The target is a cupin from the bacterium Dehalogenimonas etheniformans, and the sequence below may be only one domain of it. Cupins are a large protein superfamily built around a β-barrel fold. The binder is a nanobody, a single antibody domain that meets its target mainly through three loops, CDR1, CDR2 and CDR3. Residues in both chains are numbered sequentially from the first one shown, so the nanobody numbers do not follow an antibody scheme.

Target sequence: MTNEILHKSFKTPDQTMTPPNTKVEIVKLGDYTFTKYTFQPGWRWSKDIKPIMKTDFDQVPHVAYQISGRMVIKLAQGKEVEVGPDEPNIVPAGHDAWVIGNEPAVYLTVEMGTKG

Starting nanobody: QVQLQESGGGLVQAGGSLRLSCAASERSIRPFVLGWFRQAPGREREFLAQINGLLGFTYYAESVKDRTTISRDNAKNTVYLEMNNLNADDTGIYFCAAKLGYFGTVSGGLDYWGQGTQVTVSS

Predicted complex (target, then binder):
């Protein structure tokens, strides 16, 4: 932990990456990593990521806050949930997900860094 | 889950280079962020570098970034660490670790760790 107030805008991220139909912006503040995802309309994990990941489902669990836009999350066993703006969500491993509507879906994650 | 095995350690002359391998088994490295850490005697474990298994994005500790390269080969399911211009302070046990996720940092908690490989730098 630091004794300083740390802040930075996502308008000037430390790193920007562009996976298929996605923009990923990363801001590091001390030991924490803030990651903002922007998924374009028509984005779907099984369409955009599965061909390069080569698994049947997304195996990465998510703890996230939905800033804007709407998505459907579908578990491998079939249960579906729609998530929308101002909604935290926790998604277990083994899912597909896709943007619904004509607006991008934007969400945020925060992770503690190497201090462990 | 994923099993990690480091290799390539040993005795290295000061000014020389190390090249370590981390072979993964049981699962593909593609859904993981993989990293290298080291621990010198009496010190805390130190992050060195990480790589995104799917897309290959890298991230380095500032203290070593000018002499360190992390890479991966998804076909061989292996991550590599190269470090040049070694000195005595680089002596320690080098660990490979993995966290399930697209981005972020390998840390503690849900991470998977190898057994470690000793690197000793002689003068």
């Amino acid at each position: 932990m630091t004794n300083e107030i740390l802040h930075k805008s996502f308008k000037t991220p430390d790193q920007t990456m562009t996976p298929p139909n996605t923009k990923v912006e990363i801001v590091k503040l001390g030991d924490y990593t803030f990651t903002k995802y922007t998924f374009q309309p028509g984005w779907r994990w099984s369409k955009d990521i599965k061909p390069i990941m080569k698994t049947d489902f997304d195996q990465v669990p998510h703890v996230a806050y939905q800033i804007s836009g709407r998505m459907v999350i579908k578990l491998a066993q079939g249960k579906e949930v729609e998530v929308g703006p101002d909604e935290p969500n926790i998604v277990p491993a083994g899912h597909d997900a896709w943007v619904i509507g004509n607006e991008p879906a934007v969400y945020l994650t925060v992770e503690m860094g190497t201090k462990g | 889950q994923v099993q990690l095995q480091e290799s390539g350690g040993g005795l290295v002359q000061a000014g020389g280079s190390l090249r370590l391998s981390c072979a993964a088994s049981e699962r593909s490295i593609r859904p993981f962020v993989l990293g290298w850490f080291r621990q010198a005697p009496g010190r805390e474990r130190e992050f060195l570098a990480q790589i995104n298994g799917l897309l290959g994005f890298t991230y380095y500790a500032e203290s070593v970034k000018d002499r360190t390269t992390i890479s991966r080969d998804n076909a061989k399911n292996t991550v590599y660490l190269e470090m040049n211009n070694l000195n005595a302070d680089d002596t320690g046990i080098y660990f490979c670790a993995a966290k399930l996720g697209y981005f972020g940092t390998v840390s503690g908690g849900l991470d998977y760790w190898g057994q470690g490989t000793q690197v000793t730098v002689s003068s």

The site on the target mixes greasy and polar surface. Its helices offer Trp45, Ile49, Ile52 and Met53. Its strands offer Met17, Val24, Lys28, Tyr37 and Glu111, among others, and its loops add Pro19, Asp58, Gln59, Val60, Pro61 and the stretch from Gly113 to Gly116.

In the starting model, the binder's CDR1 residues Arg30 and Pro31 lay against the target's Met53. From CDR2, Leu54 covered the target's Ile52 and Met53, Leu55 met Pro19, Phe57 met Met17 and Tyr59 met Lys28. In CDR3, Lys99 formed a salt bridge with the target's Glu111, Leu100 touched Gln59 and Pro61, and Phe103 sat among Met17, Val24 and Tyr37. Tyr102 hydrogen-bonded to the target's Trp45 and Asp58 and also contacted Met53 and Val60.

Both the structures and the outcomes here are computed, not measured: a model generated each interface, and scoring it gave the predicted effect on binding.

**Mutant 1: Phe57 to Val**

The replacement was Phe57 to Val in CDR2, and its predicted binding was about level with the starting design, so the running best did not change. Phe57 had rested on the target's Met17, and Val57 kept that contact. A likely reason for the tie is that both side chains are hydrophobic, so the smaller one could still suit Met17.

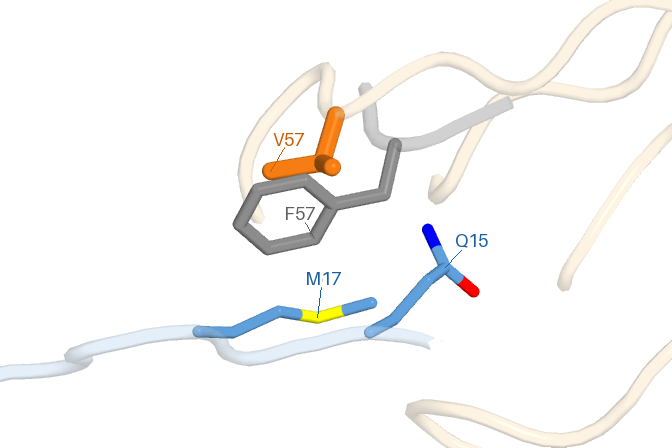
Close-up of Phe57 to Val near the target's Gln15 and Met17, with the old side chain in gray, the new one in orange and the target's residues in blue. In every panel, a dashed line is a polar contact in that particular model; only those that persist from model to model count as bonds in the text.

**Mutant 2: Arg30 to Asn, Gly101 to Thr, Val106 to Ile**

This mutant combined Arg30 to Asn in CDR1 with Gly101 to Thr and Val106 to Ile in CDR3. It was predicted to bind worse, and the running best stayed in place. Arg30 had covered the target's Met53 and Lys54, although its positive charge sat close to that of Lys54. Gly101 and Val106 had made only slight contact with the target's Val60 and Thr114. The model gave no trustworthy placement for the new side chains, so their contacts are unknown. With three replacements made together, the loss can't be pinned on any one of them.

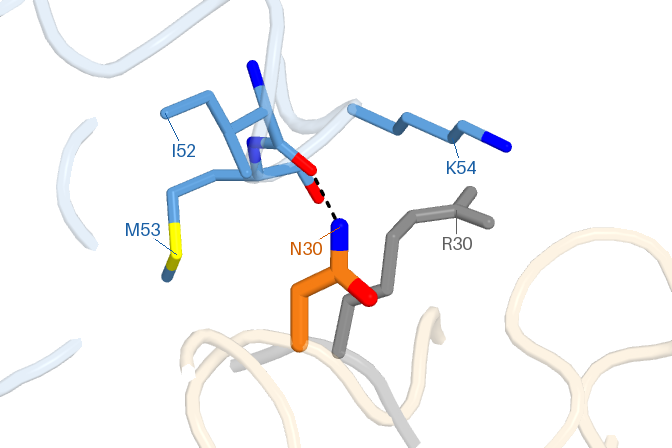
Close-up of Arg30 to Asn near the target's Ile52, Met53 and Lys54.

**Mutant 3: Arg30 to Ser**

Here Arg30 to Ser was made alone, and it ranked far lower in predicted binding than the running best, which was kept. The replacement removed the like charge near the target's Lys54, but it also removed a long side chain that had covered Met53 and Lys54. The much smaller Ser30 could not be placed with confidence. The lost coverage may have outweighed any relief from the charge clash, at least with the rest of the binder as it was.

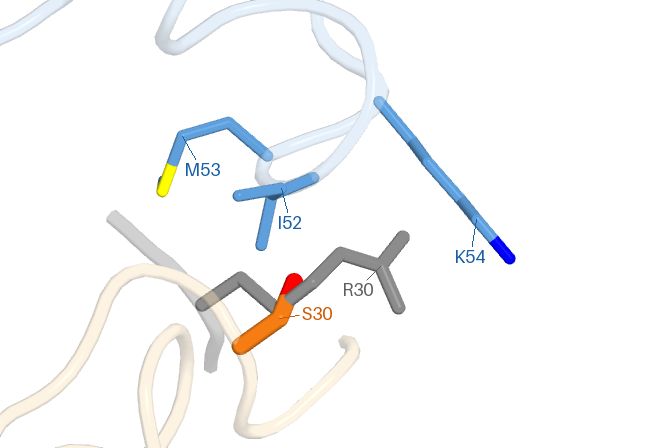
Close-up of Arg30 to Ser near the target's Ile52, Met53 and Lys54.

**Mutant 4: Tyr102 to Leu**

Tyr102 to Leu, in CDR3, was a far poorer predicted binder, so the running best stood. Tyr102 had combined hydrogen bonds to the target's Trp45 and Asp58 with contacts to Met53, Asp58 and Val60. Leu is hydrophobic but has no polar group on its side chain, so it could not replace those hydrogen bonds, which probably contributed to the drop. The model found no reliable position for Leu102.

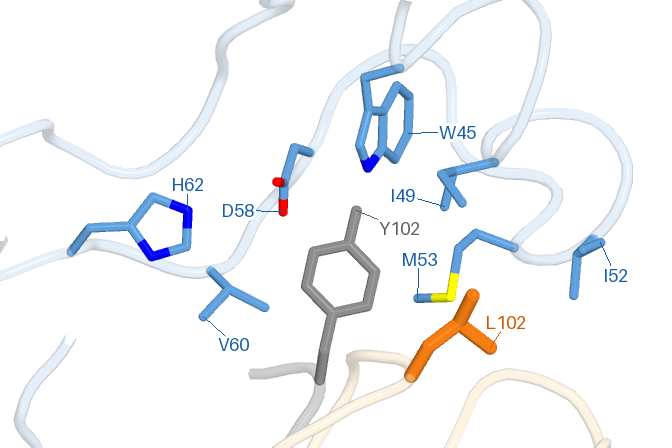
Close-up of Tyr102 to Leu near target residues including Trp45, Met53, Asp58 and Val60.

**Mutant 5: Leu54 to Val**

The replacement was Leu54 to Val in CDR2, and it was computed to be strongly unfavorable. The running best was unchanged. Leu54 had lain against the target's Ile52 and Met53. Val is also hydrophobic but smaller, so it may have filled the space beside those residues less well. That remains tentative, because Val54 had no dependable modelled pose.

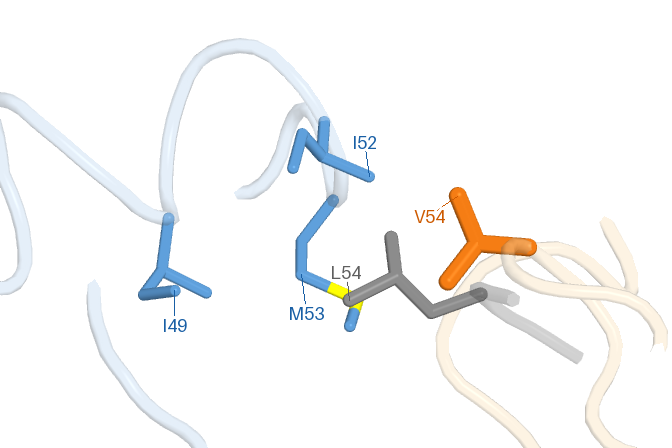
Close-up of Leu54 to Val near the target's Ile49, Ile52 and Met53.

**Mutant 6: Pro31 to Gly, Phe57 to Val, Leu110 to Ala**

This mutant brought together Pro31 to Gly in CDR1, Phe57 to Val in CDR2 and Leu110 to Ala in CDR3. It was predicted to bind better and became the new running best, so all three replacements were carried forward.

Gly31 made only light contact with the target's Met53 and Val60, where Pro31 had covered Met53. Val57 again kept Met17. Leu110 had made no steady contact, whereas Ala110 formed backbone hydrogen bonds with the target's Thr114. Elsewhere, the binder's Leu54 gained Ile49, Thr105 gained Thr33 and Trp113 gained Lys115. In exchange, Arg30 lost its contact with Lys54, and Lys99 lost its salt bridge with Glu111. Phe57 to Val had been neutral alone in the starting design, but nothing separates the effects of the other two, so the credit stays shared.

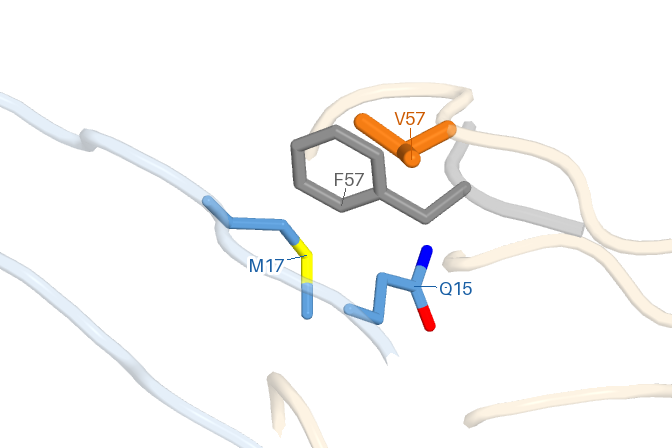
Close-up of Phe57 to Val near the target's Gln15 and Met17.

**Mutant 7: Arg30 to Tyr, Gly101 to Arg, Gly104 to Leu**

The replacements were Arg30 to Tyr, Gly101 to Arg and Gly104 to Leu. Together they made a far poorer predicted binder, and the running best held. Arg30 still covered the target's Met53 before the change, while Gly101 lightly touched Val60 and Gly104 lightly touched Ile26 and Thr35. None of the new residues had a confident pose. Two glycines gave way to much bulkier residues, so crowding is a plausible cause, but the individual effects can't be separated.

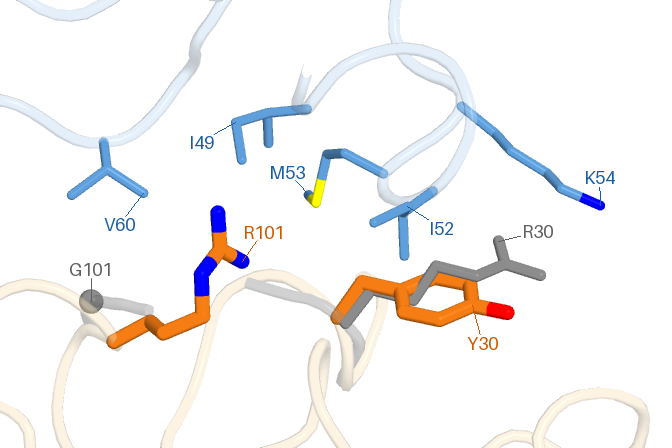
Close-up of Arg30 to Tyr and Gly101 to Arg, laid onto the earlier design's pose, near target residues including Met53, Lys54 and Val60.

**Mutant 8: Leu100 to Ala, Gly101 to Glu, Ser107 to Arg**

Three CDR3 positions changed here: Leu100 to Ala, Gly101 to Glu and Ser107 to Arg. The mutant ranked far lower in predicted binding, leaving the running best as it was. Leu100 had rested on the target's Val60 and Pro61, and Ala offers much less hydrophobic surface for them. Gly101 had brushed Val60, and Ser107 had brushed Lys28, where an added Arg would bring a second positive charge. Either change could have hurt, but the model placed none of the three confidently and the set doesn't isolate a culprit.

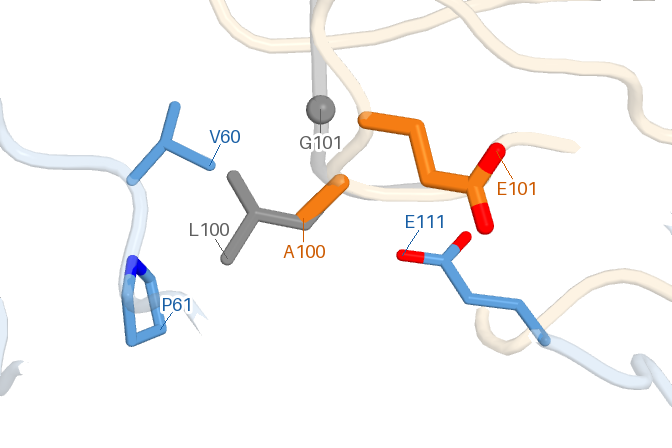
Close-up of Leu100 to Ala and Gly101 to Glu, laid onto the earlier design's pose, near the target's Val60, Pro61 and Glu111.

**Mutant 9: Arg30 to Ser**

Arg30 to Ser was made alone again, this time in the updated running best. It was predicted to bind far worse, and the running best was kept. Arg30 now covered the target's Met53 but no longer Lys54, although the like charges remained close. Ser30 again lacked a dependable pose. As before, the loss of a large side chain over Met53 may have mattered more than removing the repulsion.

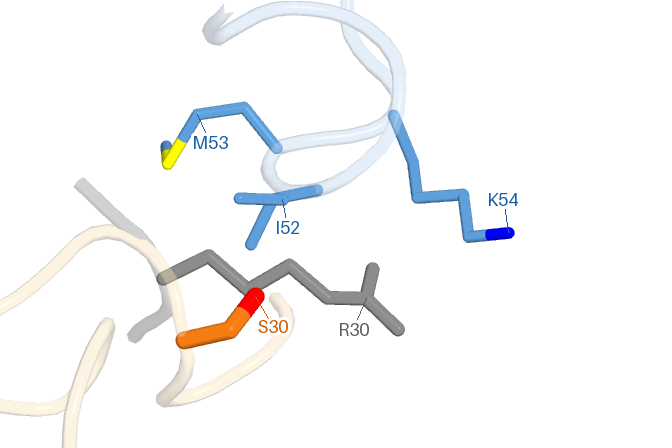
Close-up of Arg30 to Ser near the target's Ile52, Met53 and Lys54.

**Mutant 10: Leu54 to Phe, Tyr102 to Arg, Ser107 to Arg**

This mutant joined Leu54 to Phe in CDR2 with Tyr102 to Arg and Ser107 to Arg in CDR3. It was computed to be highly unfavorable, so the running best remained. Leu54 had covered the target's Ile49, Ile52 and Met53. Tyr102 had held its hydrogen bonds to Trp45 and Asp58, and Ser107 had lightly touched Lys28. All three new side chains lacked a reliable placement. Losing the aromatic Tyr102 may have been costly, but this combination says nothing certain about Phe54 by itself.

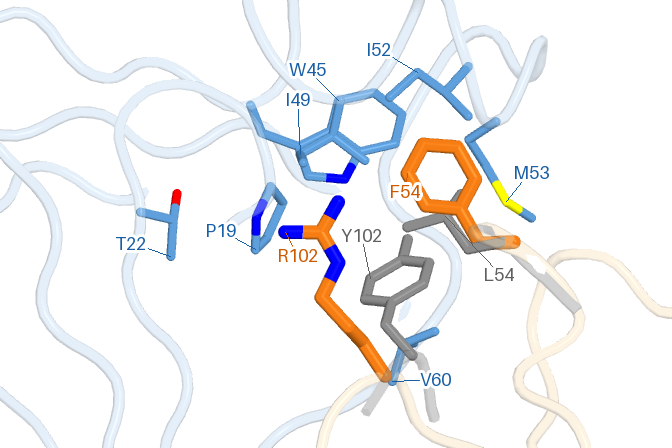
Close-up of Tyr102 to Arg and Leu54 to Phe, laid onto the earlier design's pose, near target residues including Trp45, Ile49, Ile52 and Met53.

**Mutant 11: Lys99 to Asn**

Lys99 to Asn, in CDR3, was predicted to bind worse, and the running best did not change. Lys99 had only lightly touched the target's Glu111, Met112 and Gly113, and Asn99 made no steady contact at all. The binder's Asp111 gained a hydrogen bond to the target's Thr114, but Thr105 lost Thr33 and Trp113 lost Lys115. Asn is shorter than Lys and carries no charge to complement Glu111, which may explain part of the decline.

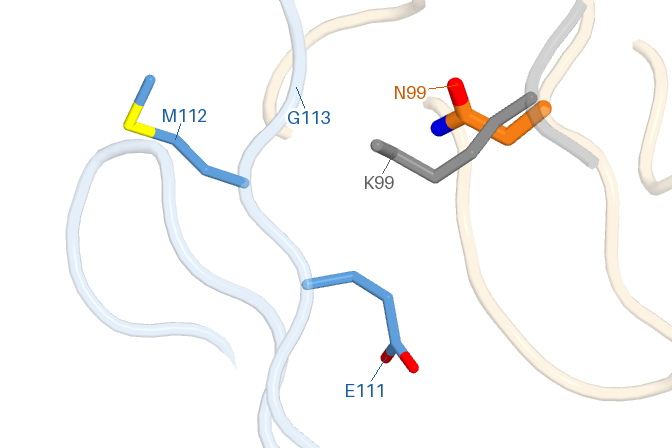
Close-up of Lys99 to Asn near the target's Glu111, Met112 and Gly113.

**Mutant 12: Arg30 to Ser, Val33 to Thr, Leu54 to Phe**

The replacements were Arg30 to Ser and Val33 to Thr in CDR1, plus Leu54 to Phe in CDR2. This was a better predicted binder and became the running best, with all three changes carried forward.

Ser30 now had a modelled position, where its side chain hydrogen-bonded to the backbone of the target's Met53 and also contacted that residue. Phe54 kept Ile49, Ile52 and Met53 and added Pro19. Residue 33 had no steady target contact before or after. The whole pose shifted: the binder's Leu55 gained Met17, Lys99 gained Gly113 and Tyr102 gained His62. Phe103 lost Pro19, Thr105 lost Thr33, and Ala110 lost a backbone hydrogen bond with Thr114.

Phe's larger hydrophobic surface probably suited this greasy patch. Still, Ser30 had failed alone, and neither companion was tested separately, so the gain belongs to the set.

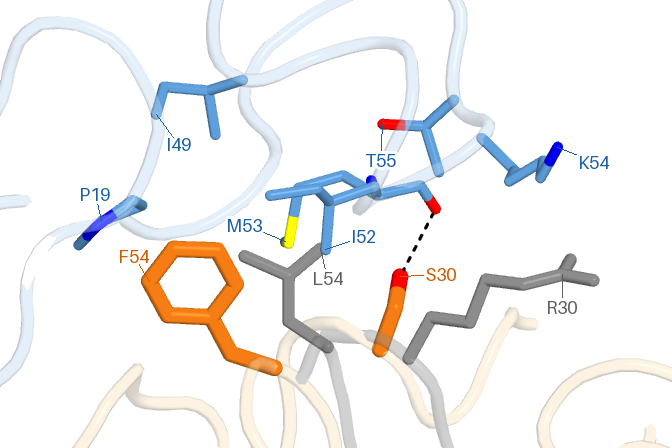
Close-up of Leu54 to Phe and Arg30 to Ser near target residues including Pro19, Ile49, Ile52 and Met53.

**Mutant 13: Arg27 to Asn, Leu55 to Val, Val57 to Leu**

Arg27 to Asn in CDR1 was combined with Leu55 to Val and Val57 to Leu in CDR2. The mutant ranked lower in predicted binding, and the running best stayed. Arg27 had lightly touched the target's Gln59, and Asn27 had no steady contact. Val55 kept Met17 but lost Pro19, while Leu57 lost Met17 and only grazed Gln15. The smaller Val55 may have covered less of the patch, though the three effects remain tangled.

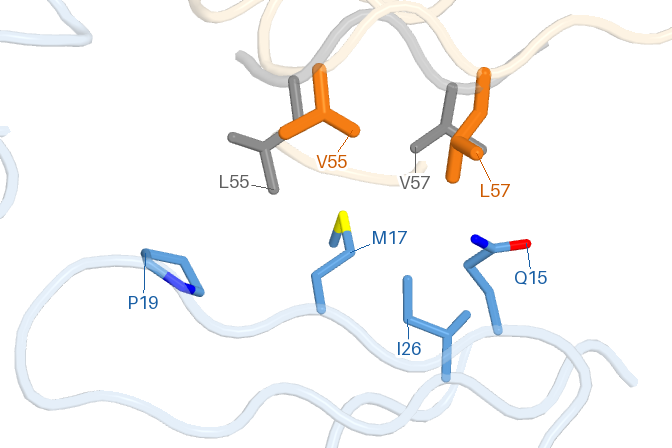
Close-up of Leu55 to Val and Val57 to Leu near the target's Gln15, Met17, Pro19 and Ile26.

**Mutant 14: Ser28 to Thr**

The single replacement Ser28 to Thr, in CDR1, was predicted to bind better and became the running best. Before and after, residue 28 made the same light contact with the target's Met53 and Thr55. Thr has one more methyl group than Ser, but the contacts do not show how that produced the gain.

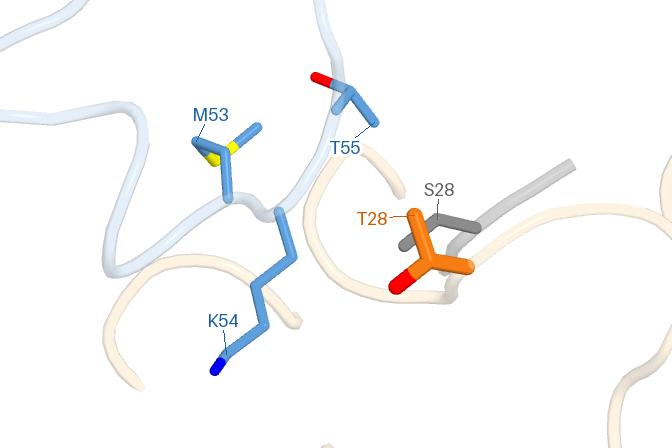
Close-up of Ser28 to Thr near the target's Met53, Lys54 and Thr55.

**Mutant 15: Phe54 to His**

Phe54 to His, in CDR2, was predicted to bind far worse, so the running best was retained. Phe54 had covered the target's Pro19, Ile49, Ile52 and Met53. His is aromatic too, but more polar, and that is probably a poor match for such a hydrophobic patch. No confident pose emerged for His54.

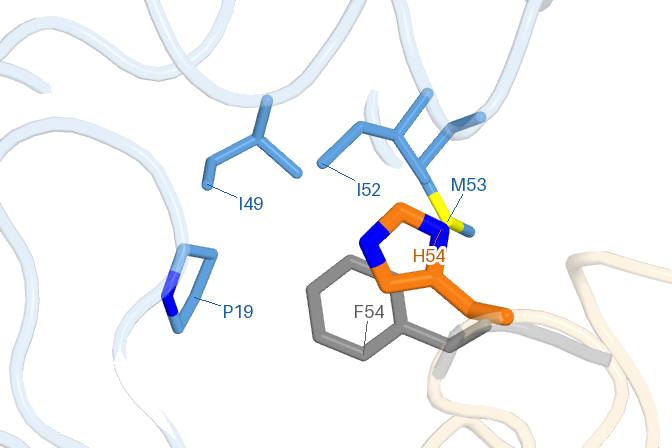
Close-up of Phe54 to His, laid onto the earlier design's pose, near the target's Pro19, Ile49, Ile52 and Met53.

**Mutant 16: Leu55 to Met**

The replacement was Leu55 to Met in CDR2, and it was a far poorer predicted binder. The running best was unaffected. Met55 kept both of Leu55's contacts, the target's Met17 and Pro19. Nearby, the binder's Phe54 gained Met17 but lost Ile52, and Lys99 lost its hydrogen bond to Thr114. Those losses point in the right direction, but they don't fully account for so large a drop.

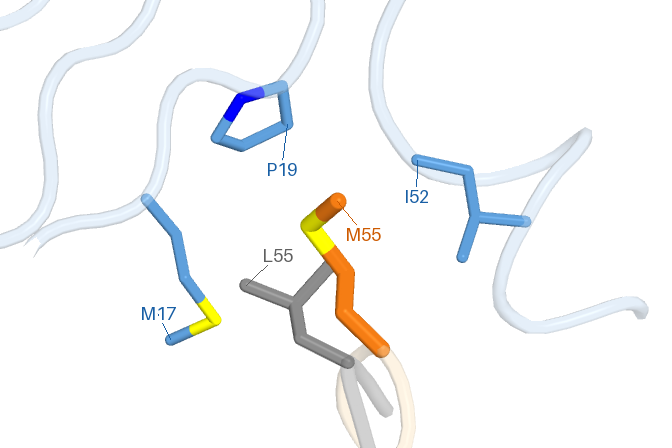
Close-up of Leu55 to Met near the target's Met17, Pro19 and Ile52.

**Mutant 17: Tyr102 to Ile**

Tyr102 to Ile, in CDR3, was computed to be strongly unfavorable, and the running best stood. Tyr102 had hydrogen-bonded to the target's Trp45 and Asp58 while contacting Met53, Asp58, Val60 and His62, and its backbone had hydrogen-bonded to Glu111. Ile102 had no dependable pose. Like Leu before it, Ile is hydrophobic but cannot form side-chain hydrogen bonds, a likely part of the problem.

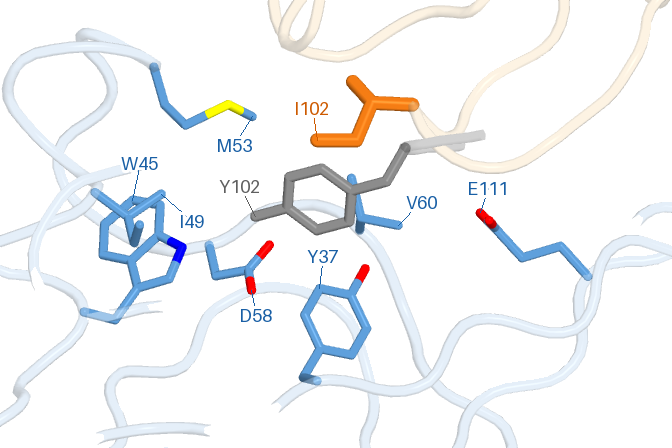
Close-up of Tyr102 to Ile, laid onto the earlier design's pose, near target residues including Trp45, Met53, Asp58 and Val60.

**The final design and what this target wants**

The overall best was the Ser28 to Thr mutant, which also carried Ser30, Gly31, Thr33, Phe54, Val57 and Ala110. It ranked far higher in predicted binding than the starting design, though confidence in its modelled interface was only moderate.

Final nanobody: QVQLQESGGGLVQAGGSLRLSCAASERTISGFTLGWFRQAPGREREFLAQINGFLGVTYYAESVKDRTTISRDNAKNTVYLEMNNLNADDTGIYFCAAKLGYFGTVSGGADYWGQGTQVTVSS

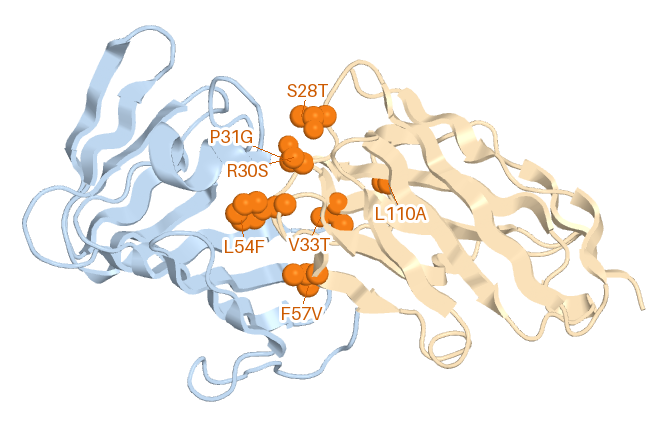
The whole final complex, with the target in pale blue, the binder in pale orange and the side chains that differ from the start shown as orange spheres.

The predictions favor a binder that joins a hydrophobic CDR2 to a CDR3 able to hydrogen-bond.

At binder position 54, they favor a large hydrophobic side chain against the target's Pro19, Ile49, Ile52 and Met53. Val and His both fared far worse, while Phe succeeded only as part of a set. Position 55 is best left as Leu: Met was much worse alone, and Val appeared in a losing combination. At position 57, Val serves well against Met17.

Tyr102 looks central, since it pairs hydrogen bonds to Trp45 and Asp58 with broad contact. Leu and Ile were each far worse, and Arg failed in company. Lys99 is worth keeping over Asn near Glu111 and Thr114. Phe103, never replaced, sits in the final model among Met17, Val24, Ile26, Thr35 and Tyr37, so an aromatic there seems sensible.

In CDR1, Ser30 depends on context: it failed twice alone, then worked alongside Thr33 and Phe54. Thr28 is favored over Ser, for reasons the contacts do not reveal. Gly31 and Ala110 belong to a successful set, but their separate value is unknown.

Finally, the predictions advise caution with bulky or charged replacements at Gly101, Gly104 and Ser107. Every mutant containing them did worse, though none tested those positions alone.